# Editing an antibody against a BON domain-containing protein

The target is a BON domain-containing protein from Pseudomonadota: MRKIKVAATAAILTTSTLVMAASQGMSPHSSVLEQCASALTTMDIQARLWMANEIPAHRISVTTNGRVVTLAGEVSSKTAQDKAIRIATLARDVDRVIDNLQVTSL

The starting antibody Fv, numbered sequentially along each chain: VH: QVQLVQSGSELKKPGASVKVSCKASGYNFKNHPMNWVRQAPGQGLEWMGWIIPILGKPTYAQGFTGRFVFSLDTSVSTAYLQISSLKAEDTAVYYCARNLSGKGVIDLGTRVMDVWGQGTTVTVSS VL: DIQMTQSPSTLSASVGDRVTITCRASQSISDNLAWYQQKPGKAPKLLIYKASTLQSGVPSRFSGSGSGTEFTLTISSLQPDDFATYYCQQDYRRTATFGQGTKLEIK

Modelled complex:
């Protein structure tokens, strides 16, 4: 039962990212293939953030534009911030990670 | 102030090893890849590769995949270059240099070196 | 491998001269080119990146241009402090290669 709720939550977050990327698929700055790749990169990073226990993934937004990933939102510690950045940096086809995370007590 | 301070010059015999340190200060060490650059006497600059502190992962340029090892100690914001089985042709000045990056940005896609250490001369002679 | 060829190898000039140094890449690197200045016994200093962007603190008499395979560094009015060796460097697709260098000497 709890595993089903966790899986449903992850699927909902992943689906929202894919829908947002698809709605922007006609951007003048991106090809359709680049927007699909960006959506897959975002989905991968979000899933990995969500599976990391020390990271409040629901408070982190991930945006991918081409090979640039932006992390924004809130984390509970510098250690959590560093882990989130590492997860994004390890993703395939990432050239830059922009860290807009704020460290706050949660 | 952003600064890279390297260890002092070394005089070594062939077959020995050397470990050059590069201590960073004035910036977030984990956010900037660290490059190593070699300059033999009277010669130009040669990129040896880099190491990404947030990953701890070195990448070596062609020709530097054997006796050269990059490492880090993030607790003291220090990068290291170790050269084993020293040869006479390893005589050079070795520089550490950090990647240019924006505030809050980790840039893996470019190799623009905005801050350089003072250089460490390694001399290998009989 | 991307090879970088600078010309000339040595350039003699006087204070006040306009100086141009050329760098050619063996394949297109778009605008992924940086220029460095090195004085004897000193570490290199970044002058220009992205072919034409001036690094903070670099005098405006330095300028860069070019894209693709051919790039230039221009010093509009040479000063005594500008006598040094200049290197171009490509940073295309996670690699880096320096040119051979151009030594700028007082005439």
């Amino acid at each position: 039962m709890r595993k089903i709720k966790v899986a449903a939550t992850a699927a909902i977050l992943t689906t929202s990212t894919l829908v947002m990327a698809a709605s922007q698929g006609m951007s003048p700055h991106s090809s359709v293939l680049e927007q699909c790749a960006s959506a897959l990169t975002t989905m991968d990073i979000q899933a990995r953030l969500w599976m990391a226990n020390e990271i409040p993934a629901h408070r982190i937004s991930v945006t991918t534009n081409g090979r640039v990933v932006t992390l924004a939102g809130e984390v509970s510690s510098k250690t959590a911030q560093d882990k989130a950045i590492r997860i994004a940096t390890l993703a395939r086809d990432v050239d830059r990670v922009i860290d807009n995370l704020q460290v706050t007590s949660l | 102030q952003v600064q890279l301070v390297q260890s002092g010059s070394e005089l070594k015999k062939p077959g020995a090893s050397v470990k050059v340190s590069c201590k960073a200060s004035g910036y977030n060490f984990k956010n900037h890849p660290m490059n190593w650059v070699r300059q033999a006497p009277g010669q130009g600059l040669e990129w040896m590769g880099w190491i990404i502190p947030i990953l701890g992962k070195p990448t070596y340029a062609q020709g530097f995949t054997g006796r050269f090892v990059f490492s880090l100690d993030t607790s003291v914001s220090t990068a290291y270059l170790q050269i084993s089985s020293l040869k006479a042709e390893d005589t050079a000045v070795y520089y550490c240099a950090r990647n240019l990056s924006g505030k809050g940005v980790i840039d893996l896609g470019t190799r623009v070196m905005d801050v350089w250490g003072q250089g460490t001369t390694v001399t290998v002679s009989s | 491998d991307i090879q970088m060829t600078q010309s000339p190898s040595t350039l003699s000039a006087s204070v006040g001269d306009r100086v141009t140094i050329t760098c050619r890449a063996s394949q297109s690197i778009s605008d992924n080119l940086a220029w460095y200045q090195q004085k004897p016994g000193k570490a290199p200093k970044l002058l220009i990146y992205k072919a034409s962007t001036l690094q903070s603190g670099v005098p405006s008499r330095f300028s860069g241009s070019g894209s693709g395979t051919e790039f230039t560094l221009t010093i509009s009015s040479l000063q005594p402090d500008d006598f040094a060796t200049y290197y171009c460097q490509q940073d295309y697709r996670r690699t880096a290669t320096f040119g051979q260098g151009t030594k700028l000497e007082i005439k």

Nothing here is measured: every structure and every effect on binding is a prediction.

## The heavy CDR-H3 and CDR-H2 loops

The first mutant is heavy G104M/L108F, both in CDR-H3. Heavy Gly104 forms a backbone-to-backbone hydrogen bond with target Asp99, while heavy Leu108 forms one with target Asp95 and rests against that residue and Thr89. Computed binding goes down, so the starting design remains the baseline.

Both backbone bonds survive, and the phenylalanine reaches further, to target Val94 and Val97, but heavy Ile106 loses touch with target Ile85. The added bulk may disturb how the loop sits, though neither edit can be singled out.

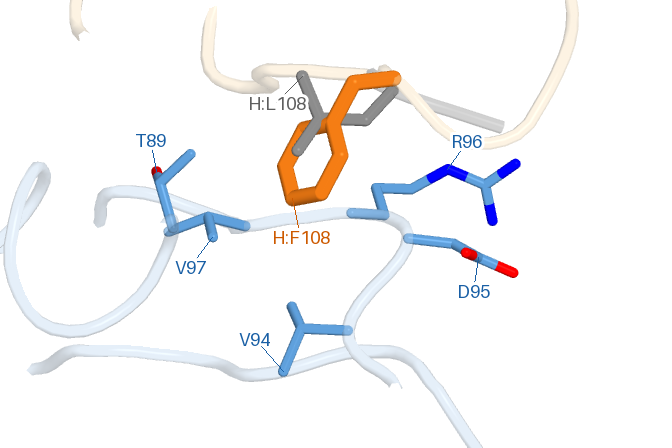
Heavy L108F beside target Thr89, Val94, Asp95, Arg96 and Val97, with the old side chain in gray, the new one in orange and target residues in blue. Only one of the repeated predictions is pictured each time, with dashes for its possible hydrogen bonds; the text counts only contacts that most of the models share.

Heavy L55F changes a CDR-H2 leucine that lies against Arg86, Thr89 and Leu90 on a target helix. The edit is predicted to diminish binding greatly and is dropped. The mutant cannot be placed on the target with confidence, so its contacts are unknown. A rigid ring plausibly fits this surface less well than a branched aliphatic side chain.

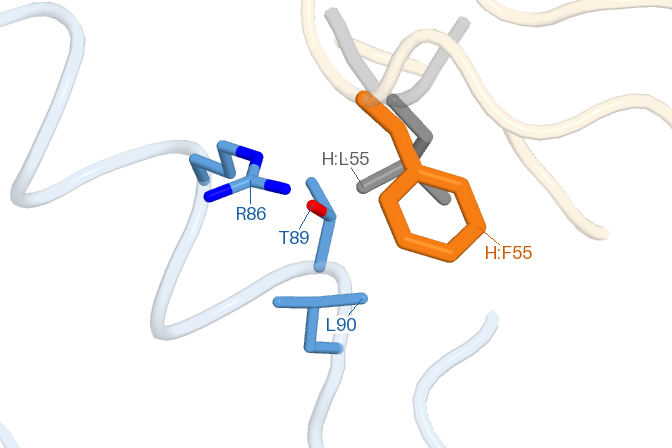
Heavy L55F with target Arg86, Thr89 and Leu90.

Next door, heavy I54V shortens an isoleucine that touches target Asp82, Arg86 and Thr89 and hydrogen-bonds to Arg86 through its backbone. Computed binding goes down, and the isoleucine stays. Valine keeps the hydrogen bond but loses the side-chain contacts. It is only one carbon smaller, yet that carbon seems to be what reaches the helix.

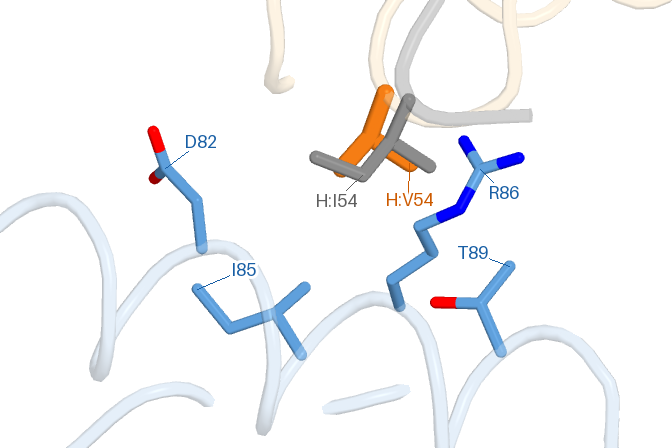
Heavy I54V with target Asp82, Ile85, Arg86 and Thr89.

Heavy G104N adds a side chain where glycine offers only its backbone bond to target Asp99. This is predicted to boost binding, and the mutant becomes the baseline. Asparagine preserves the bond and also nestles against Asp99. A small polar group probably suits this acidic spot, adding contact without disrupting the backbone pairing.

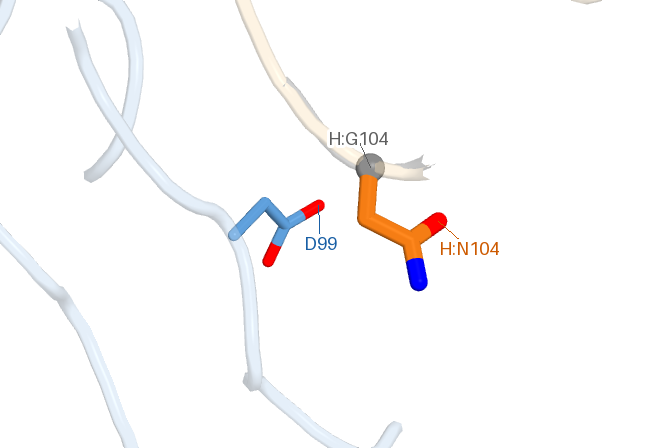
Heavy G104N with target Asp99.

## The surface around target Thr89

Heavy L108Y replaces the leucine that touches target Thr89 and Asp95 and pairs with the Asp95 backbone. Computed binding goes down, leaving the baseline unchanged. Tyrosine keeps those interactions, touches target Val94, and hydrogen-bonds to the backbones of Thr89 and Val94.

The contacts alone do not explain the loss. One possibility is that fitting the ring and removing water from its hydroxyl cost more than the new bonds return.

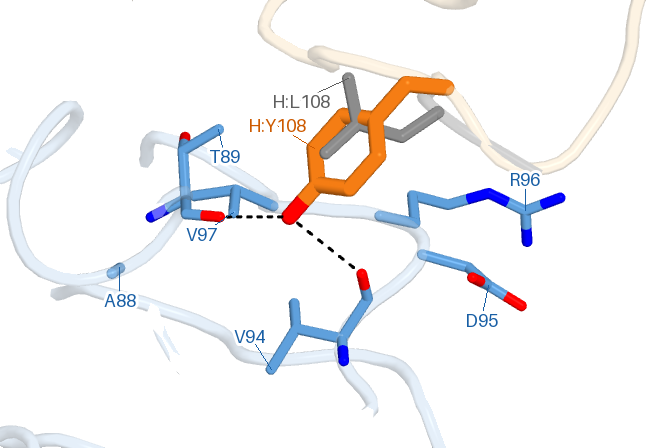
Heavy L108Y with target Ala88, Thr89, Val94, Asp95, Arg96 and Val97.

Heavy N104R/L108N changes both the asparagine against target Asp99 and the leucine against target Thr89 and Asp95. Computed binding goes down sharply, no reliable bound arrangement emerges, and neither edit is kept. Arginine might seem a natural partner for aspartate, but it could be too long here. Equally, a polar asparagine at heavy 108 could forfeit useful hydrophobic contact. The pair cannot separate these explanations.

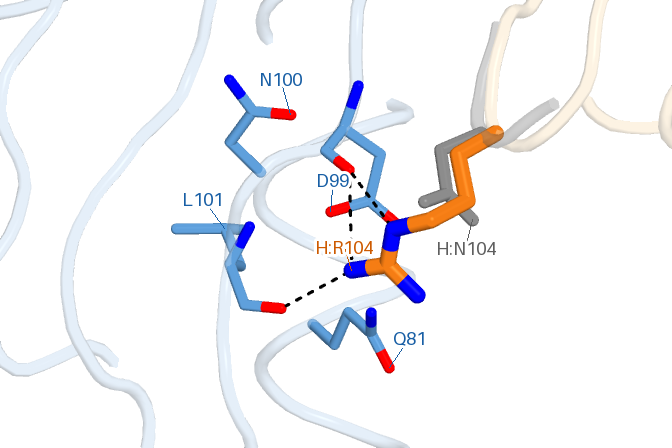
Heavy N104R with target Gln81, Asp99, Asn100 and Leu101.

In heavy L55Y/L108N, the edits fall on leucines that share target Thr89. In this baseline, heavy Leu55 also touches target Leu90, and heavy Leu108 touches target Asp95. The combination is predicted to diminish binding greatly and is discarded. Again the model finds no dependable placement. Tyrosine may repeat the trouble seen with phenylalanine at heavy 55, and the asparagine may contribute too.

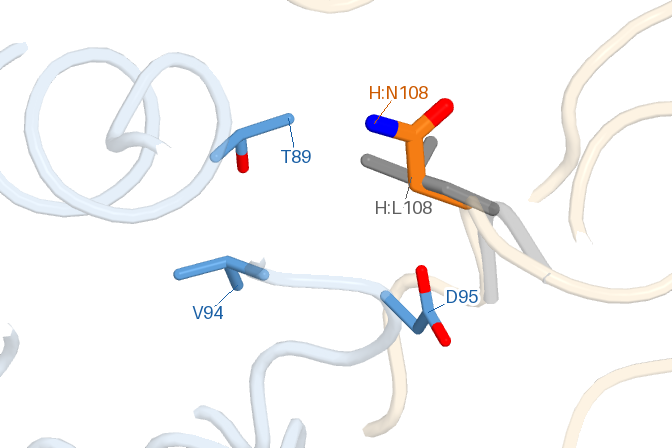
Heavy L108N with target Thr89, Val94 and Asp95.

Heavy L55A/L108Y shrinks the leucine on target Thr89 and Leu90 and enlarges the one on Thr89 and Asp95. Computed binding goes down, so the baseline holds.

Alanine still touches target Leu90 and gains a backbone hydrogen bond to Arg86, but no longer reaches Thr89. Tyrosine adds contact with target Val94 and a bond to the Thr89 backbone, while heavy Asn104 loses its side-chain contact with target Asp99. Since L108Y is unfavorable alone, the alanine's share is unclear.

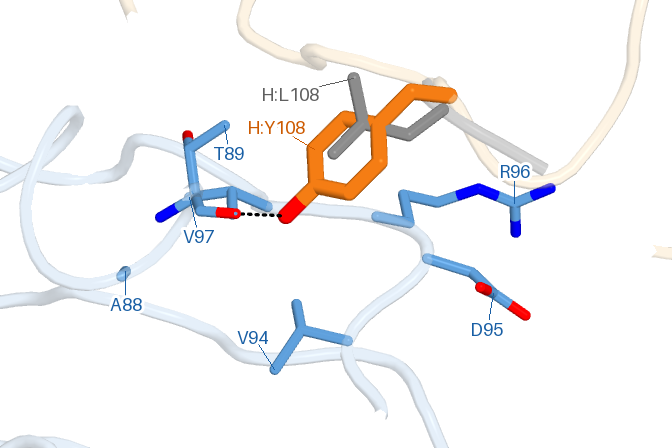
Heavy L108Y with target Ala88, Thr89, Val94, Asp95, Arg96 and Val97.

## CDR-H1 and the neighboring loops

Heavy P33L alters a CDR-H1 proline that has no lasting contact with the target. Computed binding goes up, and Leu33 joins Asn104 in the heavy chain of the baseline. The leucine has no lasting target contact either, so the gain is presumably indirect. Replacing proline frees the backbone and restores an amide hydrogen, which might help the nearby loops settle.

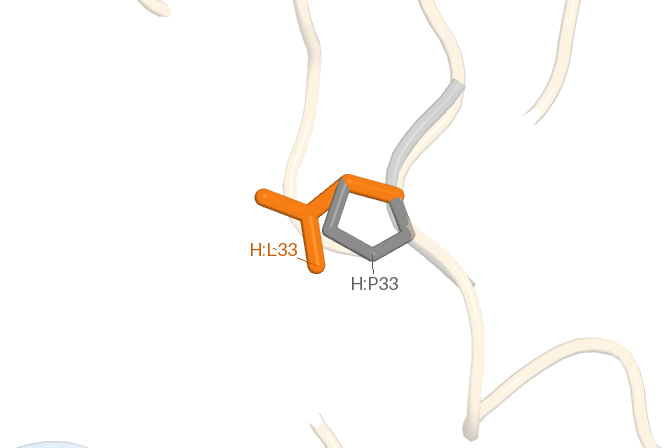
Close-up of heavy P33L, with no target residue near enough to be drawn.

Heavy N31Y/L55I pairs an edit to an asparagine that has no steady target partner with one to the leucine on target Arg86, Thr89 and Leu90. Together they are predicted to boost binding, and both enter the baseline.

The tyrosine lies against target Asp99 and hydrogen-bonds to it, while the isoleucine keeps Thr89 and Leu90 but leaves Arg86. Elsewhere, heavy Val105 gains contact with target Arg96 and Ile98, and heavy Lys30 and Asp107 fit less closely against target Asp82 and Arg96, respectively. The new reach to Asp99 is an appealing explanation, but this mutant alone cannot assign the credit.

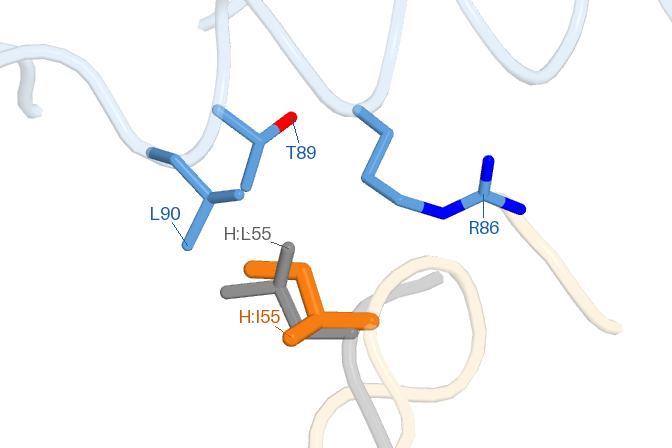
Heavy L55I with target Arg86, Thr89 and Leu90.

Heavy L108I rearranges the branching of the side chain on target Thr89 and Asp95. Computed binding is essentially unchanged, and leucine is retained. Isoleucine keeps those contacts and the backbone bond, and adds target Val94. Heavy Ile106 and Asp107 draw up to target Ile85 and Arg96, respectively, while heavy Ile54 loses target Thr89. The site seems to accept either aliphatic shape at this size.

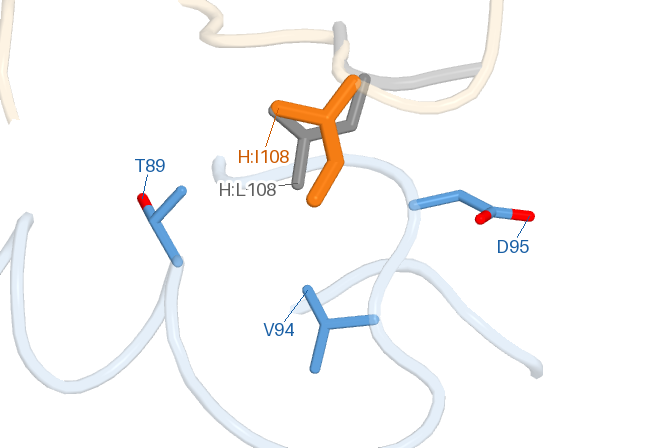
Heavy L108I with target Thr89, Val94 and Asp95.

## The light chain and the target's aspartates

Light R94Y replaces a CDR-L3 arginine that forms a salt bridge with target Asp95 and a hydrogen bond to the Val94 backbone, while sitting close to the positively charged target Arg67. Computed binding holds level, and the edit is not adopted. Tyrosine makes no persistent target contact. The arginine's attractions may be offset by repulsion from Arg67, leaving little to lose.

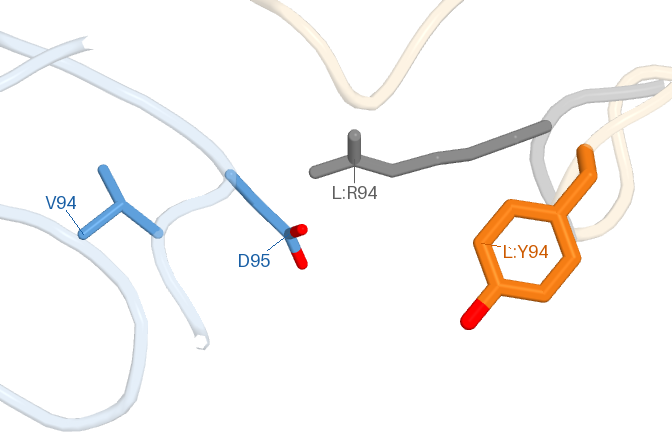
Light R94Y with target Val94 and Asp95.

The next mutant combines heavy Y31F with light R94N, removing the hydroxyl that bonds to target Asp99 and the arginine that pairs with target Asp95. Little change in binding is predicted, so the baseline stands.

Phenylalanine still lies against Asp99, the asparagine has no steady partner, and heavy Asp107 moves closer to target Arg96. Unless the edits offset each other, the ring at heavy 31 appears to matter more than its hydrogen bond.

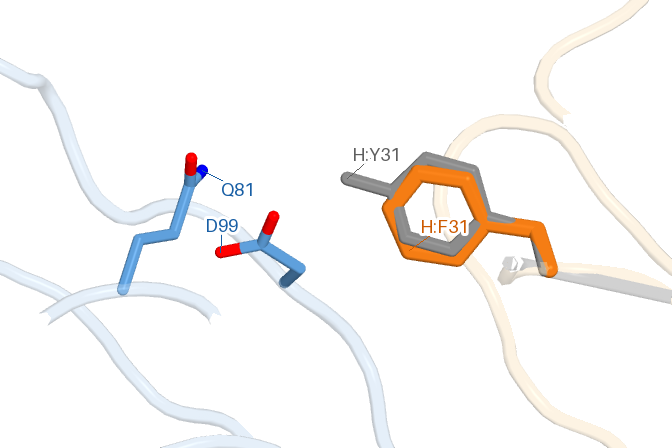
Heavy Y31F with target Gln81 and Asp99.

## The helix face and its surroundings

Heavy I54W/light R94H changes the isoleucine that now spans target Asp82, Ile85, Arg86 and Thr89, along with the arginine at target Asp95. Computed binding goes down steeply, and both edits are set aside.

Tryptophan retains only the Ile85 contact and the backbone bond to Arg86, and histidine makes no lasting contact. Heavy Ile55 also loses target Thr89, and heavy Val105 loses target Ile98. Because other replacements of light Arg94 appear tolerated, an oversized tryptophan is the likelier cause, though it is not tested alone.

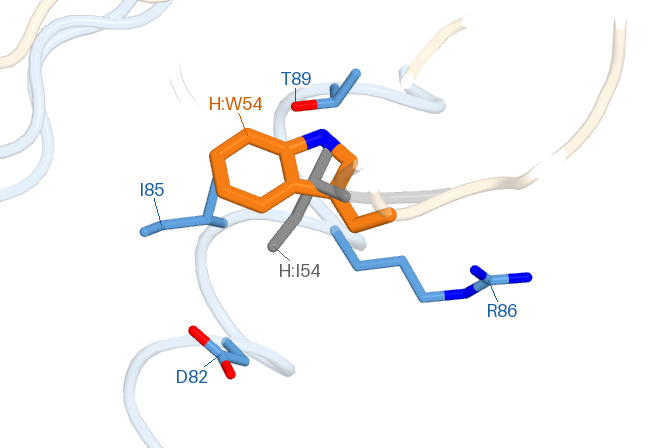
Heavy I54W with target Asp82, Ile85, Arg86 and Thr89.

Heavy Y31W/I55L swaps the tyrosine at target Asp99 for a larger ring and returns the residue on target Thr89 and Leu90 to leucine. The pair is predicted to diminish binding and is not carried forward.

Tryptophan touches target Ile85 and Asp99 without the hydrogen bond, and leucine regains Arg86. Meanwhile heavy Ile54 loses target Ile85, and heavy Val105 loses target Ile98. The larger ring may be crowding its neighbors.

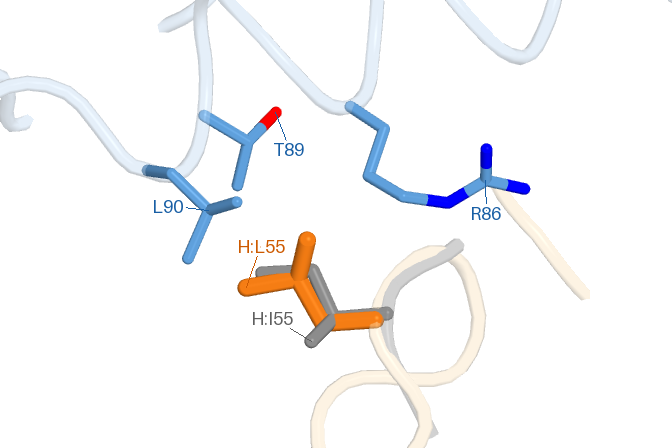
Heavy I55L with target Arg86, Thr89 and Leu90.

Heavy I55L by itself changes only the isoleucine on target Thr89 and Leu90. Computed binding stays about the same, and the baseline keeps isoleucine. Leucine holds both contacts and adds target Arg86, to no evident benefit. With the two residues interchangeable here, the earlier gain most likely comes from heavy N31Y, and the preceding loss from heavy Y31W.

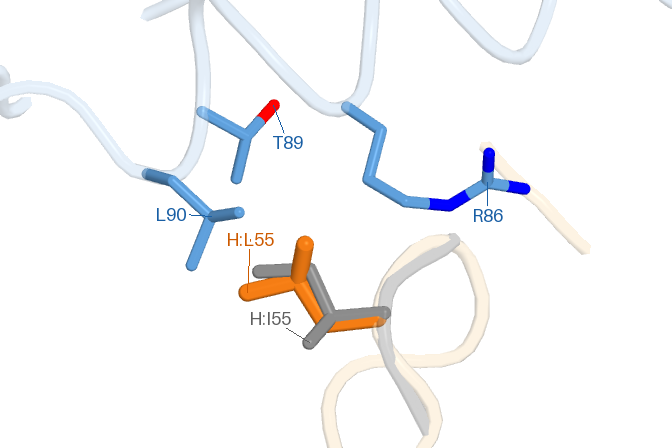
Heavy I55L, the single edit, with target Arg86, Thr89 and Leu90.

## The interface as a whole

The best design carries heavy N31Y/P33L/L55I/G104N and an unchanged light chain. Its computed binding is far above that of the starting antibody, and its interface is modelled with confidence.

Its sequence is: VH: QVQLVQSGSELKKPGASVKVSCKASGYNFKYHLMNWVRQAPGQGLEWMGWIIPIIGKPTYAQGFTGRFVFSLDTSVSTAYLQISSLKAEDTAVYYCARNLSGKNVIDLGTRVMDVWGQGTTVTVSS VL: DIQMTQSPSTLSASVGDRVTITCRASQSISDNLAWYQQKPGKAPKLLIYKASTLQSGVPSRFSGSGSGTEFTLTISSLQPDDFATYYCQQDYRRTATFGQGTKLEIK

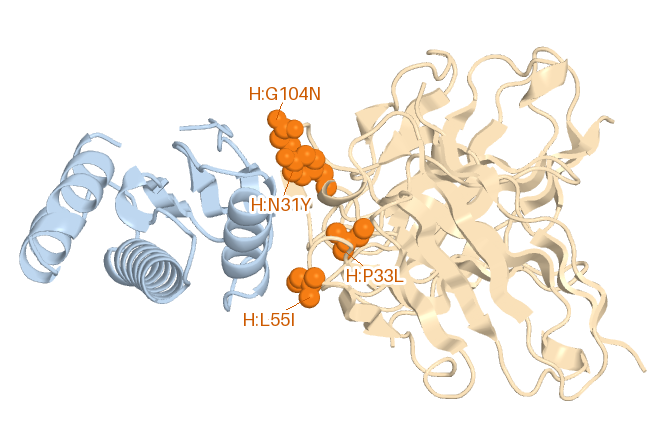
The whole final complex, with the target in pale blue, the antibody in pale orange and side chains that differ from the start as orange spheres.

The predictions favor a binder that pairs its backbone with the target's strand and adjoining loop while covering the nearby helix with medium-sized aliphatic side chains. Heavy Asn104, Ile106, Leu108 and Gly109 supply the backbone bonds to target Asp99, Val97 and Asp95. Salt bridges from heavy Lys30 to target Asp82 and from heavy Asp107 to target Arg96 accompany them, although neither is tested by an edit.

Around target Thr89, the predictions favor isoleucine at heavy 54 and either leucine or isoleucine at heavy 55 and 108. Near target Asp99, they favor asparagine at heavy 104 and tyrosine, or probably phenylalanine, at heavy 31. Leucine is preferred to proline at heavy 33 despite making no steady contact, and light 94 appears permissive.

They argue against shortening heavy 54, against aromatic rings at heavy 54, 55 and 108, and against tryptophan at heavy 31, although some of that evidence comes only from paired edits. The same caveat applies to asparagine at heavy 108 and to long side chains at heavy 104. On this target, a suitable size and shape seem to do more for predicted binding than additional hydrogen bonds.